User: Which surface of the target, a DUF6884 domain-containing protein from Flavobacteriales, does this nanobody cover?
Target: MLAYCTYCSAKKTHSEELLPAIDLYKSERITAVFNLAKTECRRFLILSGKLGVIEPYQKIDYYDHLLKPSEVDGHAELVASQLKEKKISQLVFFMNSITHDKNIKPYADCIIKAAAKSQISIEFRDAPFSD
Starting nanobody: QVQLVESGGGLVQAGGSLRLSCAASGSIFNILRMGWYRQAPGKQRELVAVIANRGLTAYADSVEGRSTISSDNAKNTVYLQLSSLKPEDTAVYYCNAIERPRGGWDLTNKYWGQGTQVTVSS

Structure prediction before any mutation:
Amino acid sequence: MLAYCTYCSAKKTHSEELLPAIDLYKSERITAVFNLAKTECRRFLILSGKLGVIEPYQKIDYYDHLLKPSEVDGHAELVASQLKEKKISQLVFFMNSITHDKNIKPYADCIIKAAAKSQISIEFRDAPFSD
Amino acid sequence: QVQLVESGGGLVQAGGSLRLSCAASGSIFNILRMGWYRQAPGKQRELVAVIANRGLTAYADSVEGRSTISSDNAKNTVYLQLSSLKPEDTAVYYCNAIERPRGGWDLTNKYWGQGTQVTVSS
């Protein structure tokens, strides 16, 4: 199964209740990739710095965690396991330029490592919007 | 179809270095990723290093800091430089490629080389 995927956002909606992931993250990039996935009839996943890959309607708590380089290996193991459970065989990962935002690099490193460990096909594309 | 040819394996002393090469040939349309995996006796095949489009790379923990994967896109060839070799690096090293064939928007093909033996003596 092919999924479109992009990383989470720092800007989030504060709520005392669980929110669907797509409503928690305040990002035009995430919304645009989600809409593109719907238009092309693809699964959509969000790479969270805390939770691994999550579904857009999965209800999650507010959190404040930026994936650090030192956490990439452990997070990639989690993500590899999740992708296997979700029966994902191909990913298209949408991202902005690491040159303009170095905080993206741990997420890119995580997803390529997880895909390689699981022998999942991965392709990288430019995201339609910046955060 | 894509054929992968590995070279550069052999016997080396602990602390030494090797450079592995993998050349892809045949009917190549769009290689999305190439990489190296290894399998030691009695163990499962494990990731060593991969390189994808945009120059993105990933390394297994066991070789990070002492390995470098690089590519020559004009030759459809990837290289793995291993240094500070340890007896634990003894394994058969396999090249892997992921390719999207012409007309195969959602389809990808996976290719494996025959493997090249790396033996690190103590």

Model: Mainly a helix and a neighbouring strand near the C-terminus. All structures and binding outcomes here are computed, not measured. Numbering is sequential along each chain, and substitutions are always in the binder.

User: Tag the N53R variant, in CDR2, as predicted better, worse or tied.

Model: The starting design has no reliable placement, so Asn53 has no known partners. Worse, by prediction. The variant cannot be placed either, leaving the cause unclear.

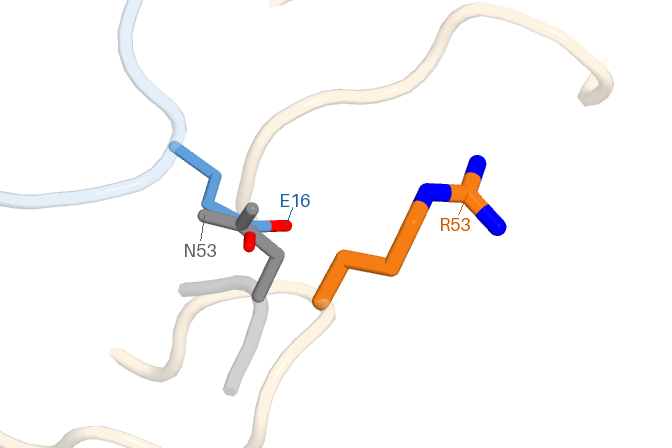
N53R near target Glu16, with the old binder laid onto the new pose, the old side chain gray, the new orange and the target blue. The close-ups each come from a single predicted structure, whose polar contacts are dashed; some don't hold up in repeat predictions, and the text doesn't count them.

User: Would A58V, also in CDR2, likely compromise the binder's hold?

Model: Ala58's contacts are equally unknown. Yes, the predicted hold loosens. Placement stays uncertain, so no contact explains it.

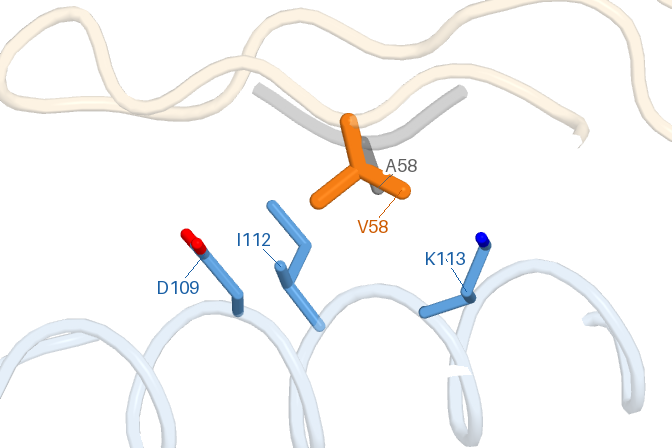
A58V with target Asp109, Ile112 and Lys113.

User: Does T108V, in CDR3, bring stronger binding?

Model: Thr108 has no established partner. Yes, predicted binding strengthens, making this the baseline. The binder now settles into place with Val108 against target Gln90. Swapping a hydroxyl for a methyl may suit the hydrocarbon part of that glutamine.

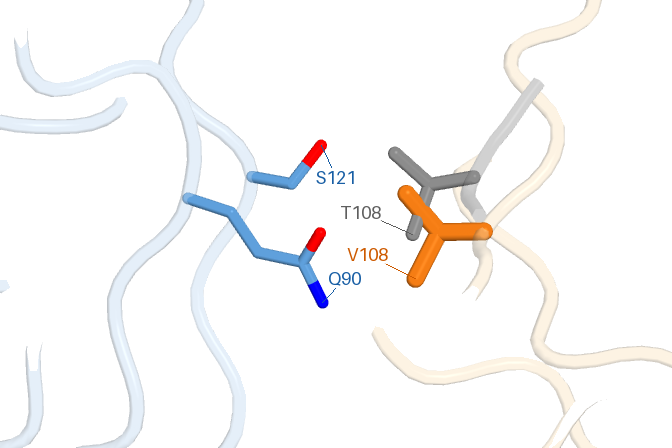
T108V with target Gln90 and Ser121.

User: How would you tag I28T, in CDR1?

Model: Ile28 makes no lasting contact with the target. Far worse, in the prediction, and the placement becomes unreliable. Isoleucine may support the loop's shape from within.

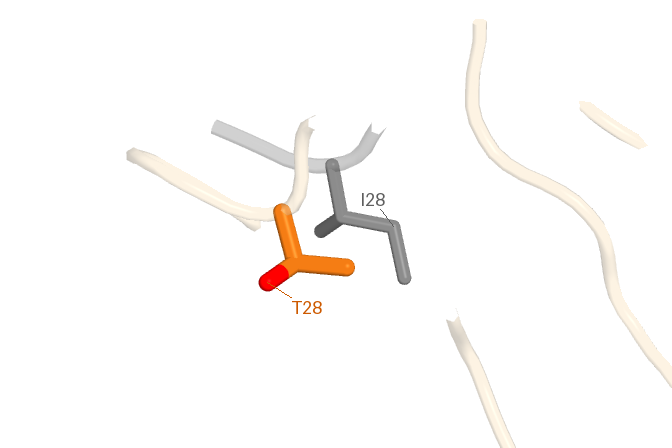
I28T, with no target residue close enough to draw.

User: Would R33L, in CDR1, compromise the hold?

Model: Arg33 hydrogen-bonds to the backbone of target Ile120. Unlikely; the predicted hold tightens greatly, and this becomes the baseline. Leu33 nestles against target Ala115, Ala116 and Ile122, while binder Tyr37 and Asn96 gain hydrogen bonds to target Gln119. This nonpolar patch between helix and strand probably prefers a hydrocarbon to a charge.

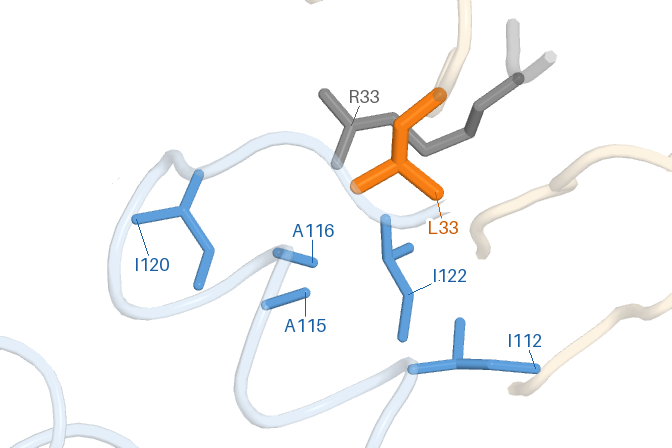
R33L with target Ile112, Ala115, Ala116, Ile120 and Ile122.

User: Does A58S strengthen binding?

Model: Ala58 now rests against target Ile112 and Lys113. No; predicted binding roughly matches the baseline, which keeps alanine. Serine touches the same residues, probably because it is similarly small.

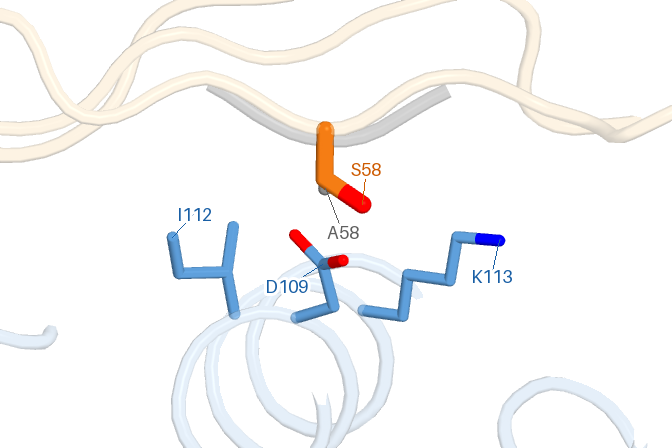
A58S with target Asp109, Ile112 and Lys113.

User: What tag does Y59F, in CDR2, get?

Model: Tyr59 hydrogen-bonds through its backbone to target Lys113. A predicted tie, so tyrosine stays. Phenylalanine keeps that bond, which needs no side-chain hydroxyl.

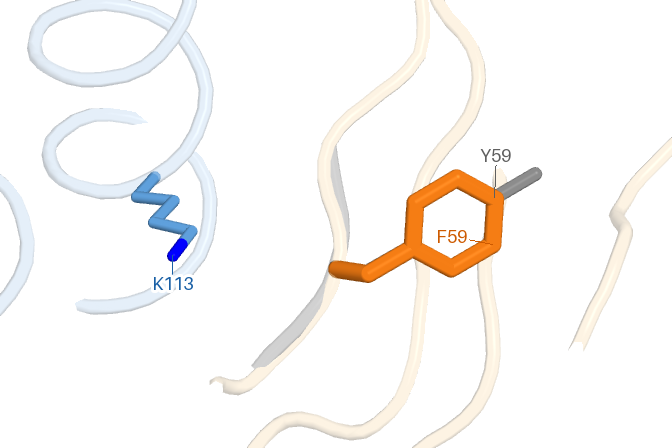
Y59F with target Lys113.

User: Would N96E, in CDR3, loosen the hold?

Model: Asn96 hydrogen-bonds to target Gln119. Yes, the predicted hold suffers badly. Glu96 finds no steady partner, and binder Leu33 loses target Ala115, Ala116 and Ile122. A longer, charged side chain may disturb the fit at that patch.

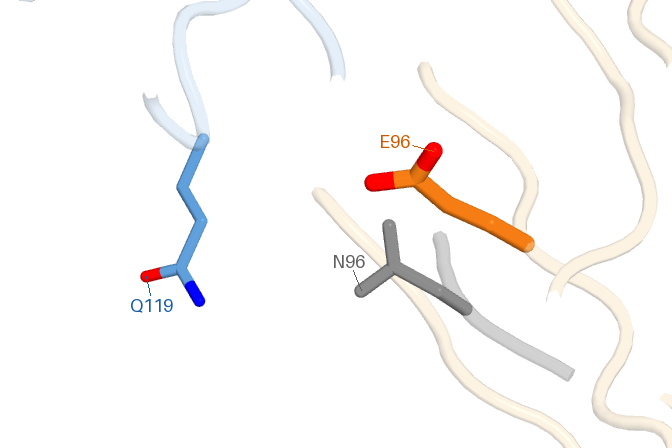
N96E with target Gln119.

User: Does V50I, in CDR2, bring stronger binding?

Model: Val50 sits against Ile112 and Ala116 on the target helix. No, predicted binding weakens sharply, and the binder can no longer be placed reliably. The spot may be too snug for an extra carbon.

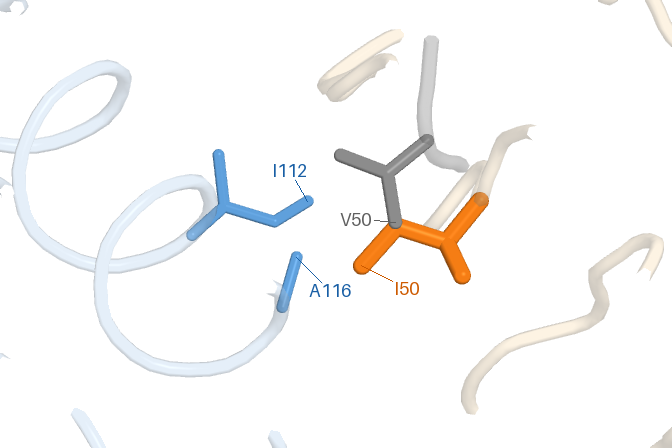
V50I with target Ile112 and Ala116.

User: Tag L32I, in CDR1.

Model: Leu32 leans on Ser121 of the target strand. Worse, as modelled. Ile32 touches target Glu123 instead, and neighbouring binder Leu33 loses target Ala115 and Ala116. Isoleucine's different shape may nudge the loop away from the helix.

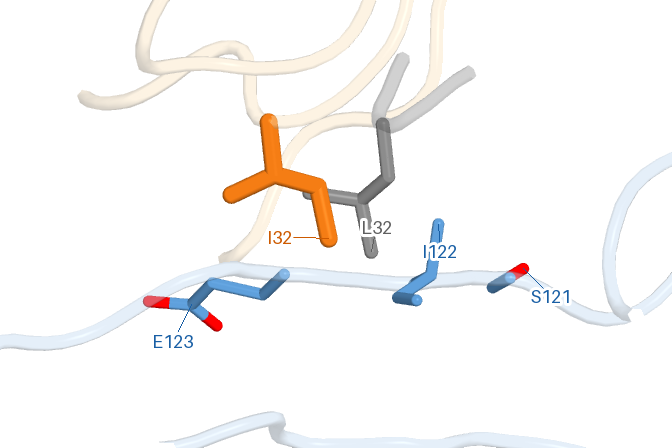
L32I with target Ser121, Ile122 and Glu123.

User: Would N53H compromise the hold?

Model: Asn53 now touches target Glu123 and Phe124 and hydrogen-bonds to the latter's backbone. Unlikely; the predicted hold stays about the same, and asparagine remains. Histidine preserves the hydrogen bond and the Glu123 contact, which may be enough.

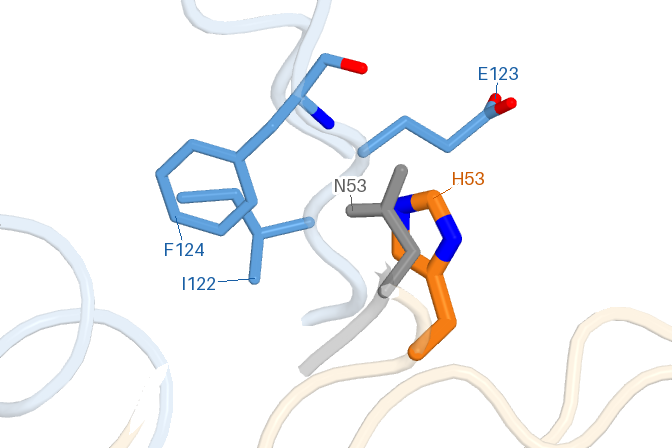
N53H with target Ile122, Glu123 and Phe124.

User: Does L32T strengthen binding?

Model: The baseline still has Leu32 against target Ser121. Yes, stronger binding is predicted, and threonine is carried forward. It hydrogen-bonds to Ser121 and touches target Glu123. Since isoleucine branches similarly but fares worse, the likely advantage is a compact side chain offering a hydroxyl to this polar surface.

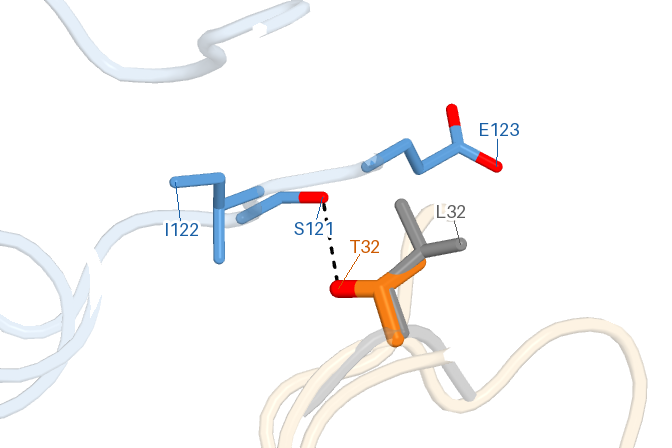
L32T with target Ser121, Ile122 and Glu123.

User: Which tag fits L33E?

Model: Leu33 lies among target Ile112, Ala115, Ala116 and Ile122. Far worse, by prediction, with no dependable placement. Burying a carboxylate there is probably costly, and both charges tried at this position trail leucine by a wide margin.

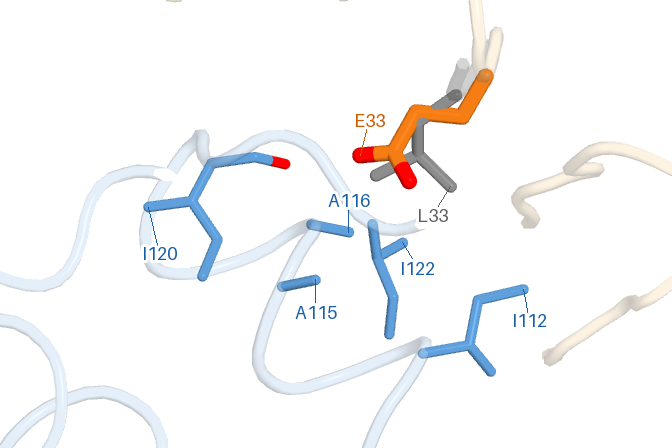
L33E laid onto the earlier design's pose, with target Ile112, Ala115, Ala116, Ile120 and Ile122.

User: Would N96G weaken the hold?

Model: Asn96 still hydrogen-bonds to target Gln119. Unlikely; the modelled hold is about the same, so the baseline stands. Glycine makes no lasting contact, suggesting that the bond is dispensable and that glutamate's trouble comes from its charge or size.

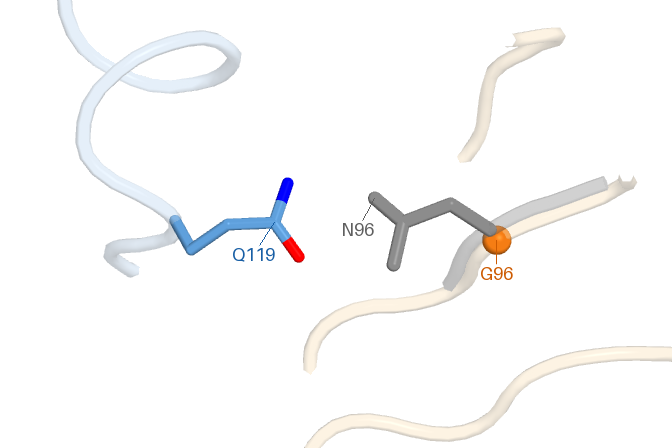
N96G with target Gln119.

User: Does T32Y bring stronger binding?

Model: Thr32 hydrogen-bonds to target Ser121 and touches Glu123. No, predicted binding weakens. Tyrosine touches both but loses the hydrogen bond, probably because its ring holds the hydroxyl too far out.

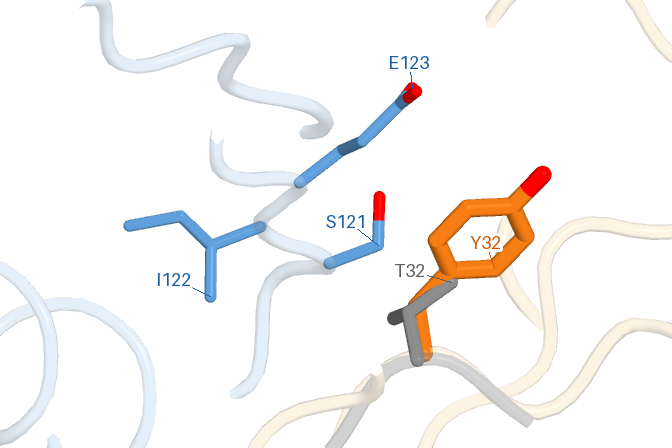
T32Y with target Ser121, Ile122 and Glu123.

User: How would you tag R100M, in CDR3?

Model: Arg100 lies against target Gln90 and forms a salt bridge with target Glu123. A predicted tie, leaving arginine in place. Methionine keeps only the Gln90 contact, so the bridge seems to add little.

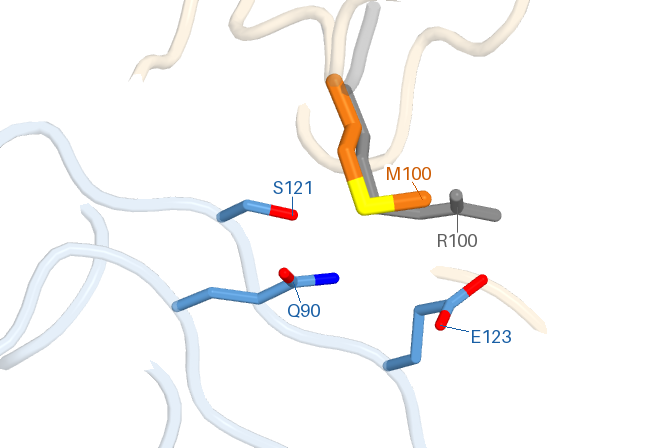
R100M with target Gln90, Ser121 and Glu123.

User: Would R100K compromise the hold?

Model: Arg100 has those same partners. Unlikely; the predicted hold is essentially unchanged, as is the baseline. Lysine touches Gln90 but forms no bridge despite its charge. A long, flexible side chain appears sufficient.

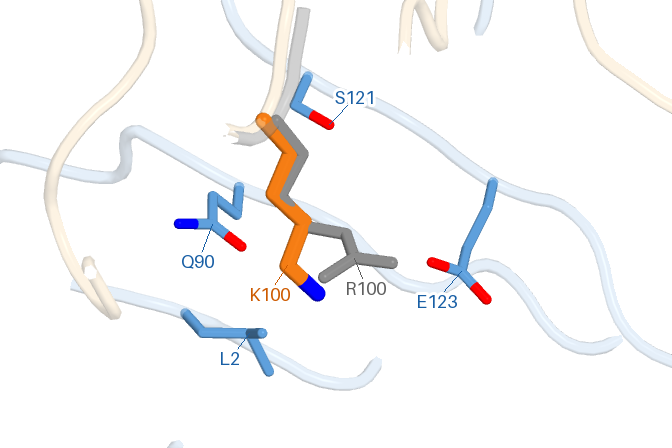
R100K with target Leu2, Gln90, Ser121 and Glu123.

User: Which design is best overall?

Model: The one carrying T108V, R33L and L32T. It is predicted to bind far better than the start, with a confidently modelled interface.
Final nanobody: QVQLVESGGGLVQAGGSLRLSCAASGSIFNITLMGWYRQAPGKQRELVAVIANRGLTAYADSVEGRSTISSDNAKNTVYLQLSSLKPEDTAVYYCNAIERPRGGWDLVNKYWGQGTQVTVSS

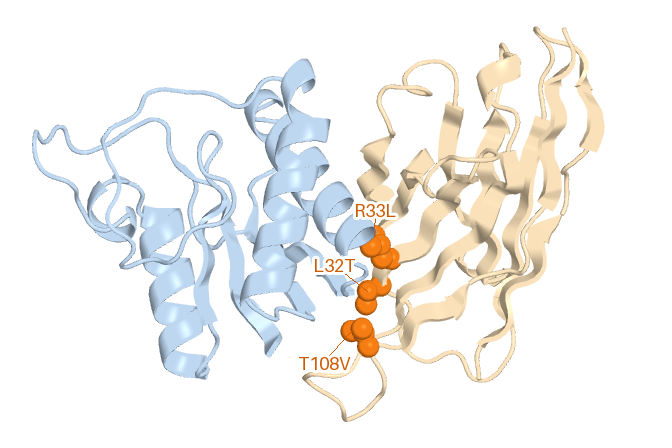
The final complex, with the target pale blue, the binder pale orange and the side chains that differ from the start as orange spheres.

User: What does this target want from a binder?

Model: The predictions favor a close nonpolar fit over target Ile112, Ala115, Ala116 and Ile122, supplied by binder Leu33 with Val50 alongside. They also favor a small hydrogen-bonding residue, Thr32, facing target Ser121, and a nonpolar one, Val108, against target Gln90.

Around these, binder Asn53 and Arg54 hydrogen-bond to the backbone of target Phe124, and framework Tyr37 bonds to target Ala116 and Gln119, though Arg54 and Tyr37 are untested. Binder positions 59 and 100 accept the replacements tried, as does 53 with histidine, 58 with serine and 96 with glycine.

The predictions argue against charge at binder position 33, glutamate at 96, extra bulk at 50, and isoleucine or tyrosine at 32. Arginine at 53 and valine at 58 also fare worse, though only in the uncertainly placed starting design. Finally, they favor keeping binder Ile28, even without a steady target contact.